Target, the endoribonuclease YbeY from Cyanobacteriota: MAYSLELYLEDLFFTPQNQIPLIKEENWQIYLEKWLNSLDLDFDPTKIYEMTLRLTNDEDIKSFNAQFRDKNQPTDVLSFAALETDFPDFDMDLVALGDVIISVETAEKQAQLHLHSLEIELLWLASHGFLHLLGWDHPDDESLKEMLNLQKFLLHTIGIESESLKEWCE

Starting design, a 77-residue minibinder: MTERERQRAEDYAELERIYLSLSRDQRRLVRLLVEGRNAAVQDKAEKLGLIGPDGEPYPTKHSYEAQVKIARAVAAQ

This is the structural model for those sequences.
């Protein structure tokens, strides 16, 4: 049985500026659900898995980094895994995975440095944040290599071939 | 059972009662307010009086009493 994902997209970047989003909400839903089902997870397939994806700017993500990580600087992506919270698991049908927050402004700069589209950069950052919600971490070179390879695999499942992807974890 | 343990168990039971009475959207709002990281939810937290002095996040980790206050505020909407 396939896992069900419910995505809450908070587009605080494209829509407020009257810009057409590079990735439509329904495509984000399709991609993230496909990623959830492409990993070897020991999850309960009868539950709905919930997450938030926030597309924002450097000022907003900097405030989260300062408030929750004691770093007064912008960053490209932050993840807040709900599995790390003490809130009781009262729901019988739903599991919260947490929040992924991406600065589109930083992603624009990185896409230019990495010589690929902003769309690919956003998907790369989302894949990174998504893996963190599921418990992946990269404290050493081997775990980092595994995580980067898994991100390449996730992008491949949605038709993205990229040879220039870089490490994000530091 | 100590008095502190008794109070924590009562807060847990009250939180469960309120939470399960909420709609799915309200339950999500409670979880987001408890976590305190979402900007749209932080604006709502301020309007509900759930932001501490100096704009600090409402201290909800390890505090069912604080979580009950949040759940009640959401239920009253």
């Amino acid at each position: 049985m396939a896992y069900s994902l419910e995505l809450y997209l908070e587009d605080l970047f494209f829509t407020p500026q009257n810009q057409i989003p590079l990735i439509k909400e329904e495509n984000w839903q399709i991609y993230l659900e496909k990623w959830l089902n492409s990993l070897d997870l020991d999850f309960d397939p009868t539950k709905i898995y919930e997450m938030t994806l926030r597309l924002t700017n450097d000022e907003d993500i900097k405030s989260f980094n300062a408030q929750f990580r004691d770093k007064n600087q912008p960053t490209d992506v932050l993840s807040f895994a709900a599995l790390e919270t003490d809130f009781p698991d009262f729901d019988m049908d739903l599991v919260a995975l947490g929040d992924v927050i991406i600065s589109v402004e930083t992603a624009e700069k990185q896409a230019q440095l990495h010589l690929h589209s902003l769309e690919i950069e956003l998907l790369w950052l989302a894949s990174h944040g998504f893996l963190h919600l599921l418990g992946w971490d990269h404290p050493d070179d081997e775990s980092l290599k595994e995580m980067l390879n898994l991100q390449k695999f996730l992008l491949h499942t949605i038709g993205i071939e990229s040879e220039s992807l870089k490490e994000w974890c530091e | 059972m100590t008095e502190r343990e008794r109070q924590r168990a009562e807060d847990y039971a009250e939180l469960e009662r309120i939470y399960l009475s909420l709609s799915r959207d309200q339950r999500r709002l409670v979880r987001l307010l408890v976590e305190g990281r979402n900007a749209a939810v932080q604006d709502k937290a301020e309007k509900l009086g759930l932001i501490g002095p100096d704009g600090e996040p409402y201290p909800t980790k390890h505090s069912y009493e604080a979580q009950v206050k949040i759940a009640r505020a959401v239920a009253a909407q």

The site centres on a target loop carrying F87, P88 and F90. Binder residues Y12, L15, E16 and Y19 on helix 1, V30 and V34 on helix 2, and Y64 and Q67 on helix 3 gather around these nonpolar side chains. Nearby, binder R27, R28 and R31 form salt bridges with an acidic patch made of target E50 and D91. Further along, helix 2 reaches target F64, F68, F80 and D99.

All structures and binding outcomes here are computed, not measured in the lab. Each mutant is built on the baseline, the best design so far, and compared with it.

## Mutant 1: R37Q

Benchmarked against the baseline, the R37Q mutant ranks about equally for predicted binding. On helix 2, binder R37 lies against target F64, F68 and F80 and pairs with D99, whereas Q37 makes no lasting contact. The binder shifts and gains salt bridges from its R24 and R28 to target E50 and E10, which may offset the loss. The swap is not kept.

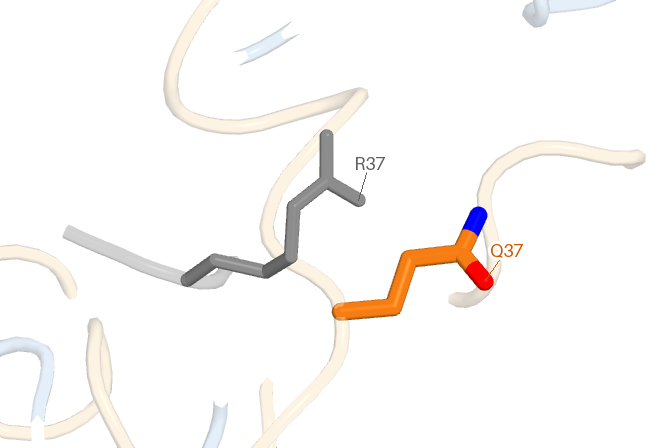
R37Q, with the old binder overlaid on the new pose, the old side chain gray and the new one orange; target residues, otherwise blue, are too distant to appear. Throughout, dashed lines are the polar contacts of just the one model drawn; the text counts only contacts that most of the models share.

## Mutant 2: G36A

In terms of predicted binding, G36A is an improvement over the baseline. Binder G36 on helix 2 only grazes target F68, while the alanine methyl rests on the ring. Alanine also favors a helix more than glycine does, so both packing and stability may contribute. The pose moves, with binder R24 leaving target E6 for Y8, E50 and T52. G36A is carried forward.

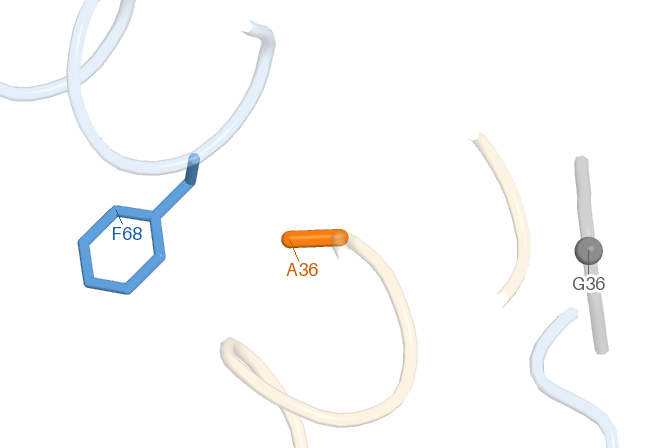
G36A beside target F68, with the old binder overlaid on the new pose.

## Mutant 3: E35F

Binding after E35F is predicted to be weaker. In the current baseline, binder E35 on helix 2 forms a salt bridge with target R69 and touches T85. Phenylalanine gives up the bridge and settles among target A82, T85, F87 and A96. The binder also moves, and its R24 loses target Y8, E50 and T52. The new packing apparently does not repay these losses, and the swap is dropped.

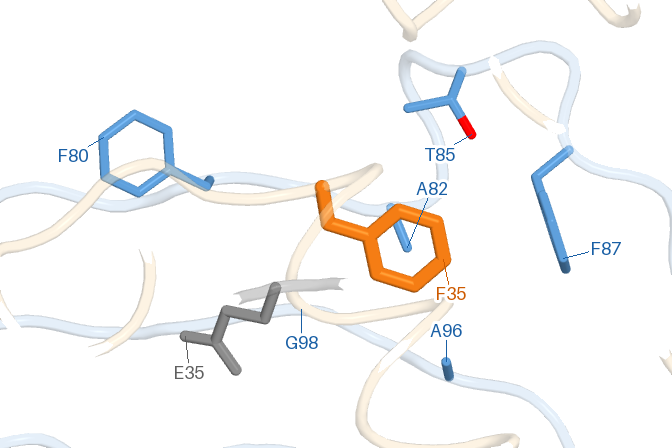
E35F among target F80, A82, T85, F87, A96 and G98, with the old binder overlaid on the new pose.

## Mutant 4: E35F, R37Q, K61S, K69A

It seems from the prediction that the mutant with E35F, R37Q, K61S and K69A binds the target more strongly than the baseline. This time the pose holds, binder F35 lies against target R69, F80 and T85, and binder R31 gains target A96. Binder positions 37 and 69 (helix 3) have no stable contact before or after, and loop position 61 only brushes target D86.

Since E35F alone is unfavorable, its effect may depend on its companions, but no single swap can take the credit. All four enter the baseline.

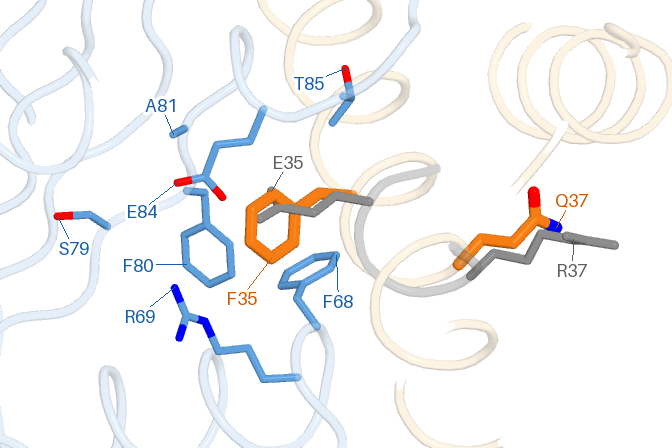
E35F and R37Q, with target residues including F68, R69, F80 and T85.

## Mutant 5: N38Q, Q67M

With N38Q and Q67M, predicted binding improves. On helix 2, binder N38 hardly reaches target T85 and D86, while the longer glutamine leans on T85 and hydrogen-bonds to D86. On helix 3, binder position 67 loses its own hydrogen bond to target D86, but the methionine lies along both D86 and F87. A flexible nonpolar chain plausibly suits that aromatic neighbor. Either swap could be responsible, and both are kept.

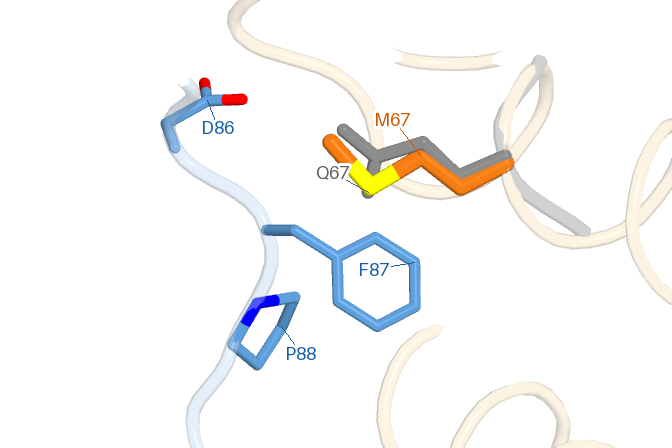
Q67M beside target D86, F87 and P88.

## Mutant 6: R4E, L32A, F35H, A45D

Set against the baseline, the mutant with R4E, L32A, F35H and A45D ranks lower for predicted binding. Binder L32 on helix 2 covers target F68 and F80, whereas alanine merely skims D99. Binder H35 keeps target T85 and adds A82, but loses R69, F80 and A81 as the pose changes. Binder positions 4 and 45 have no steady partner either way. Reduced packing on the aromatic patch may matter, though the causes cannot be separated. None of the swaps is kept.

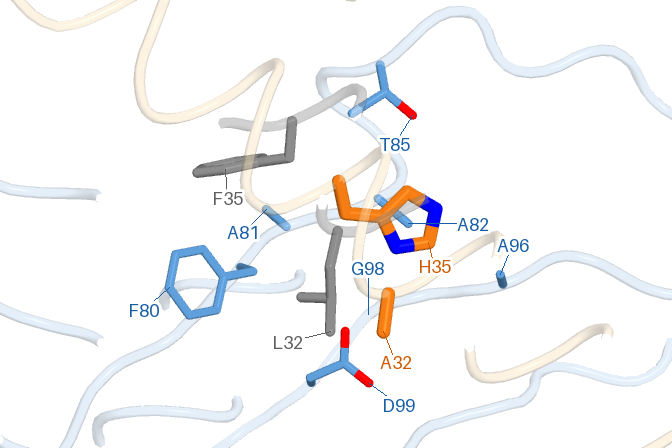
F35H and L32A, with target residues including F80, A82, T85 and D99.

## Mutant 7: Y12W, Q38R

For predicted binding, Y12W with Q38R is a step backward from the baseline. On helix 1, binder W12 meets target P88 and F90 just as tyrosine does. Binder R38 stays on target T85 but trades the hydrogen bond to D86 for one to the E84 backbone, and binder L20 loses target F90. Either larger side chain might fit less well, but the contacts do not say which. Both swaps are dropped.

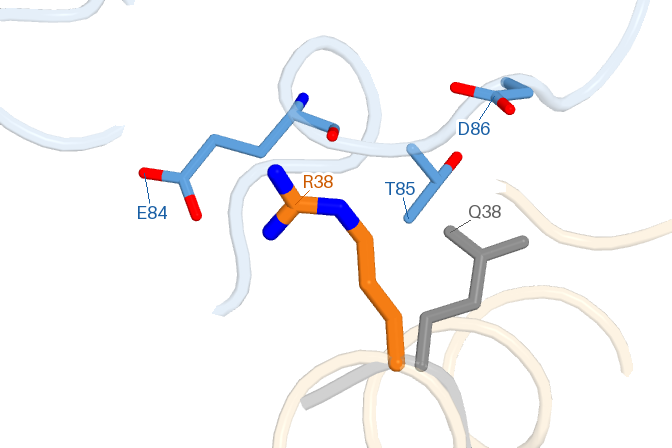
Q38R beside target E84, T85 and D86.

## Mutant 8: E56R

Computed binding after E56R is about the same. Position 56 sits in a binder loop, and neither side chain holds a contact with the target, which probably explains why reversing the charge matters so little. Binder L20 again loses target F90, here at no evident cost. The baseline keeps E56.

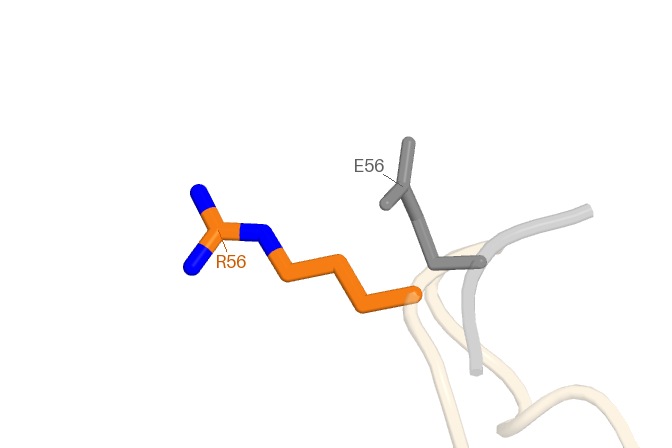
E56R, with no target residue near enough to show.

## Mutant 9: F35S, A36G, Q38N, D54G

The mutant with F35S, A36G, Q38N and D54G appears, as modelled, to bind less strongly than the baseline. Binder S35 retains only a faint touch on target T85, and G36 lets go of target F68. Binder N38 leaves target T85 and D86 for F64 and F80 in a shifted pose, while binder loop position 54 stays out of contact. Shrinking three helix 2 side chains together probably removes too much packing. The baseline stands.

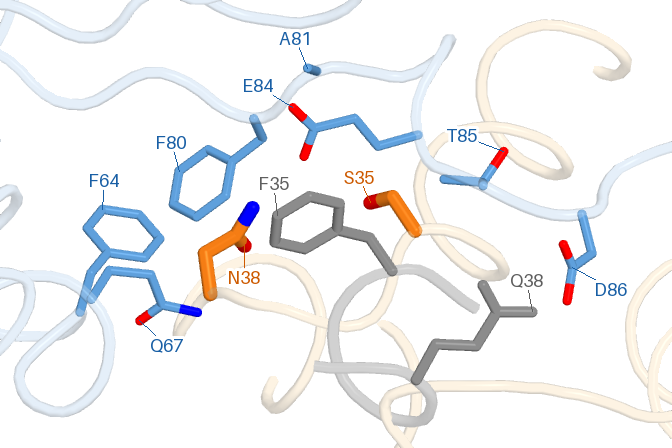
F35S and Q38N, with target residues including F64, F80, T85 and D86.

## Mutant 10: V34M

As for V34M, predicted binding is essentially unaffected. Valine and methionine at this helix 2 position both sit against target F87. Surrounding changes may cancel out: binder R31 loses its salt bridge to target E50, for example, while binder R28 gains a hydrogen bond to target T52 and binder A39 meets target R69. V34 stays.

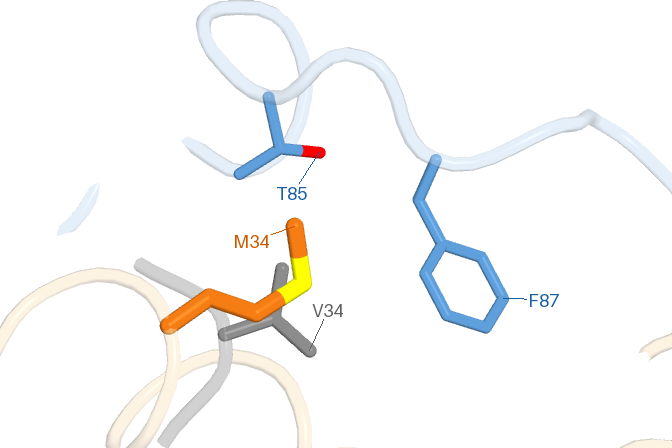
V34M beside target T85 and F87.

## Mutant 11: M67R

Benchmarked against the baseline, the M67R mutant ranks lower for predicted binding. Binder R67 still lies along target D86 and F87 and adds a hydrogen bond to the D86 backbone. Binder Q38, however, moves its hydrogen bond from target D86 to the E84 backbone. A likely cost is placing a charged group, which prefers water, against the ring of target F87. M67 is retained.

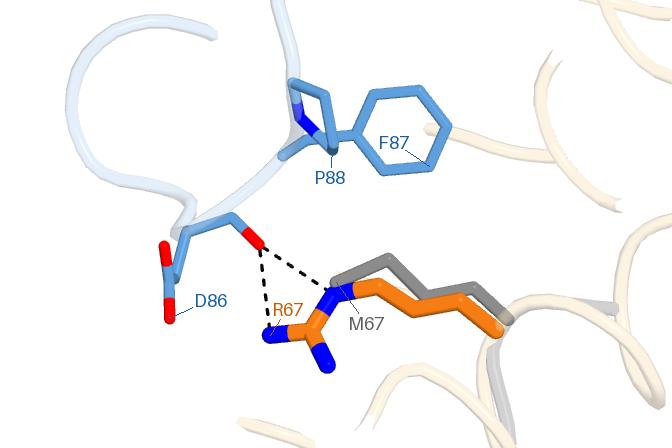
M67R beside target D86, F87 and P88.

## Mutant 12: F35H

In terms of predicted binding, F35H is neither a clear gain nor a clear loss. Binder H35 preserves the packing on target F80, A81 and T85, and exchanges contact with R69 for a hydrogen bond to E84. A flat ring of either kind seems to serve here, which suggests that F35H alone does not account for mutant 6. The baseline keeps F35.

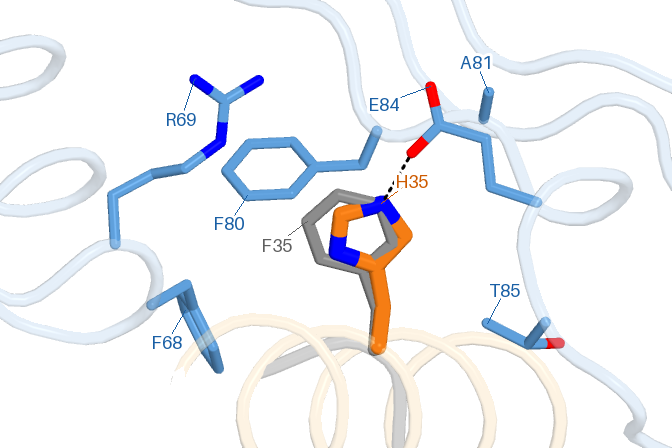
F35H among target F68, R69, F80, A81, E84 and T85.

## Mutant 13: V34L

Binding after V34L is expected to be weaker. Binder L34 touches target F87 as valine does, but binder R31 loses both its salt bridge to target E50 and its contact with A96. Leucine's branched tip may disturb its neighbors more than flexible methionine does. The broken bridge cannot be the whole reason, because V34M breaks it too. The swap is discarded.

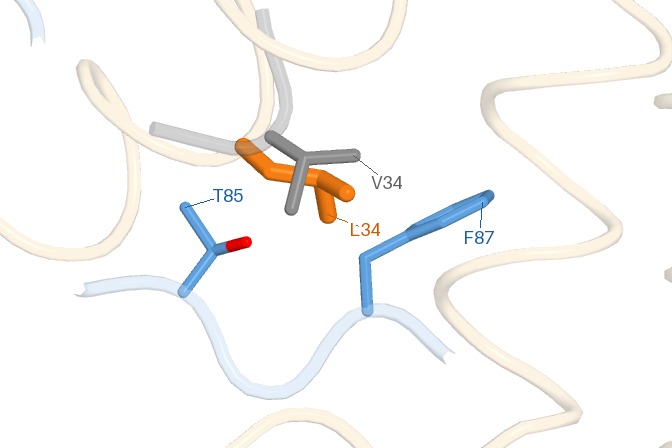
V34L beside target T85 and F87.

## Mutant 14: L32S

It seems that the L32S mutant, as modelled, binds the target more strongly than the baseline. Binder position 32 gives up its packing against target F68 and F80, and the serine hydroxyl hydrogen-bonds to target D99. The binder resettles, bringing its Y19 into a hydrogen bond with target D91 and its R28 onto target Y8, though some packing elsewhere is lost. A small polar side chain may allow this pose while satisfying the carboxylate, which neither leucine nor alanine can do. L32S joins the baseline.

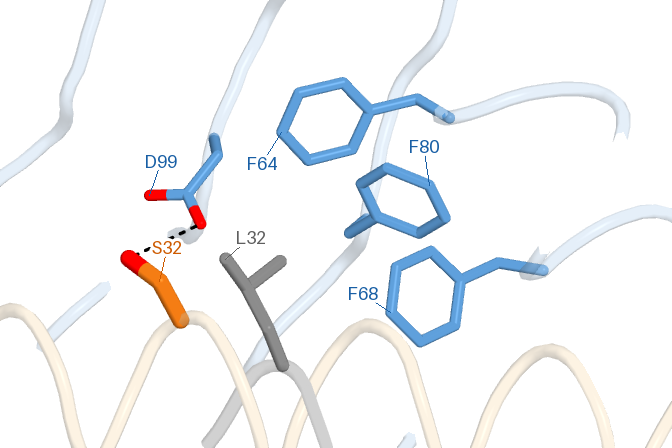
L32S among target F64, F68, F80 and D99.

## Mutant 15: V34I

In the case of V34I, predicted binding hardly changes. Isoleucine branches near the backbone as valine does and keeps the contact with target F87, so it probably fits in much the same way. Binder R31 gains target A96, while binder V30 slips off target F87. The swap is not carried forward.

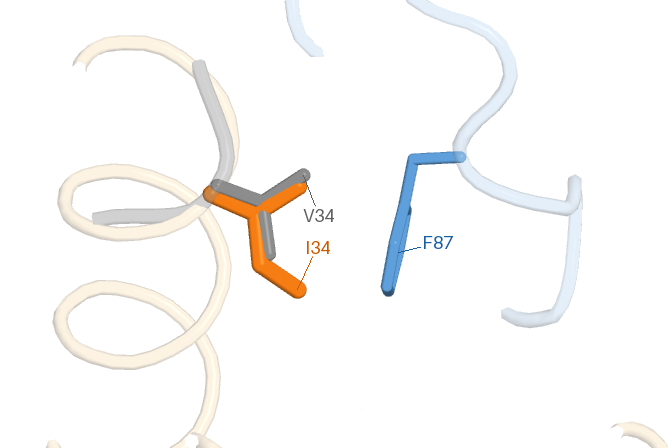
V34I beside target F87.

## Mutant 16: H62V

Compared with the baseline, the H62V mutant ranks higher for predicted binding. In the binder loop, H62 only brushes target D86, and V62 has no stable contact. Elsewhere, binder Q38 moves from target D86 to E84, binder M67 leaves target D86, and binder R31 gains target A96. The effect may be indirect, as these contacts do not clearly explain it. H62V is kept.

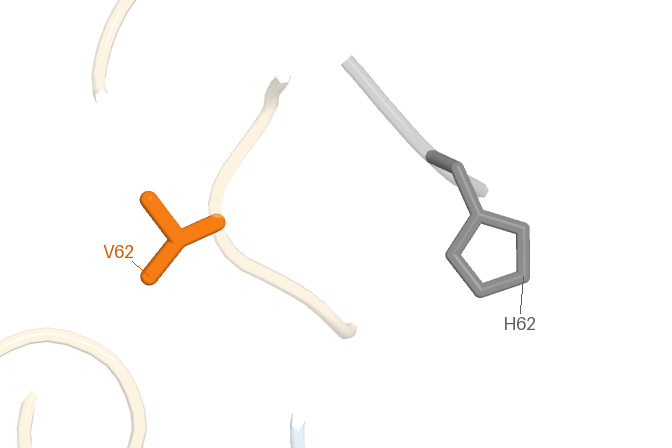
H62V, with the old binder overlaid on the new pose and no target residue near enough to show.

## The best design

Mutant 16 is the best overall, carrying L32S, E35F, G36A, R37Q, N38Q, K61S, H62V, Q67M and K69A. It ranks far above the starting design for predicted binding, and its interface is modelled with confidence.

Final sequence: MTERERQRAEDYAELERIYLSLSRDQRRLVRSLVFAQQAAVQDKAEKLGLIGPDGEPYPTSVSYEAMVAIARAVAAQ

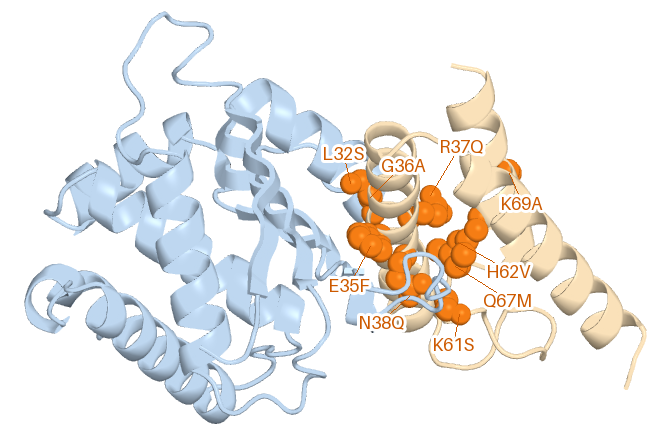
The whole final complex, with the target pale blue, the binder pale orange and side chains that differ from the start as orange spheres.

## What this target wants

The predictions favor a largely nonpolar cradle for target F87, P88 and F90, built from binder Y12, L15, Y19, V30, V34, Y64 and M67. Beside it, binder R27, R28 and R31 pair with target E50 and D91. Most of these positions are never varied, so their value is inferred from contacts present in both the starting and final designs.

Along binder helix 2, the favored side chains are a small hydrogen-bond donor at 32 for target D99, alanine at 36 for target F68 and F80, and a ring at 35 for the surface around target F80 and T85. Histidine serves about as well as phenylalanine there, and the ring comes out ahead of glutamate only alongside other swaps. Glutamine at binder 38 reaches target E84 and T85, although it is never tested alone. In the final pose, binder D43 and K47 add salt bridges to target R69 and D70. In the binder loop, valine is favored over histidine at 62 despite making no steady contact.

The predictions argue against arginine at binder 67, against leucine at 34 (where methionine and isoleucine are tolerated), against combining W12 with R38, and probably against shrinking 35, 36 and 38 together. They also favor judging each swap by the whole pose, since added packing can accompany a loss and a smaller side chain can bring a gain.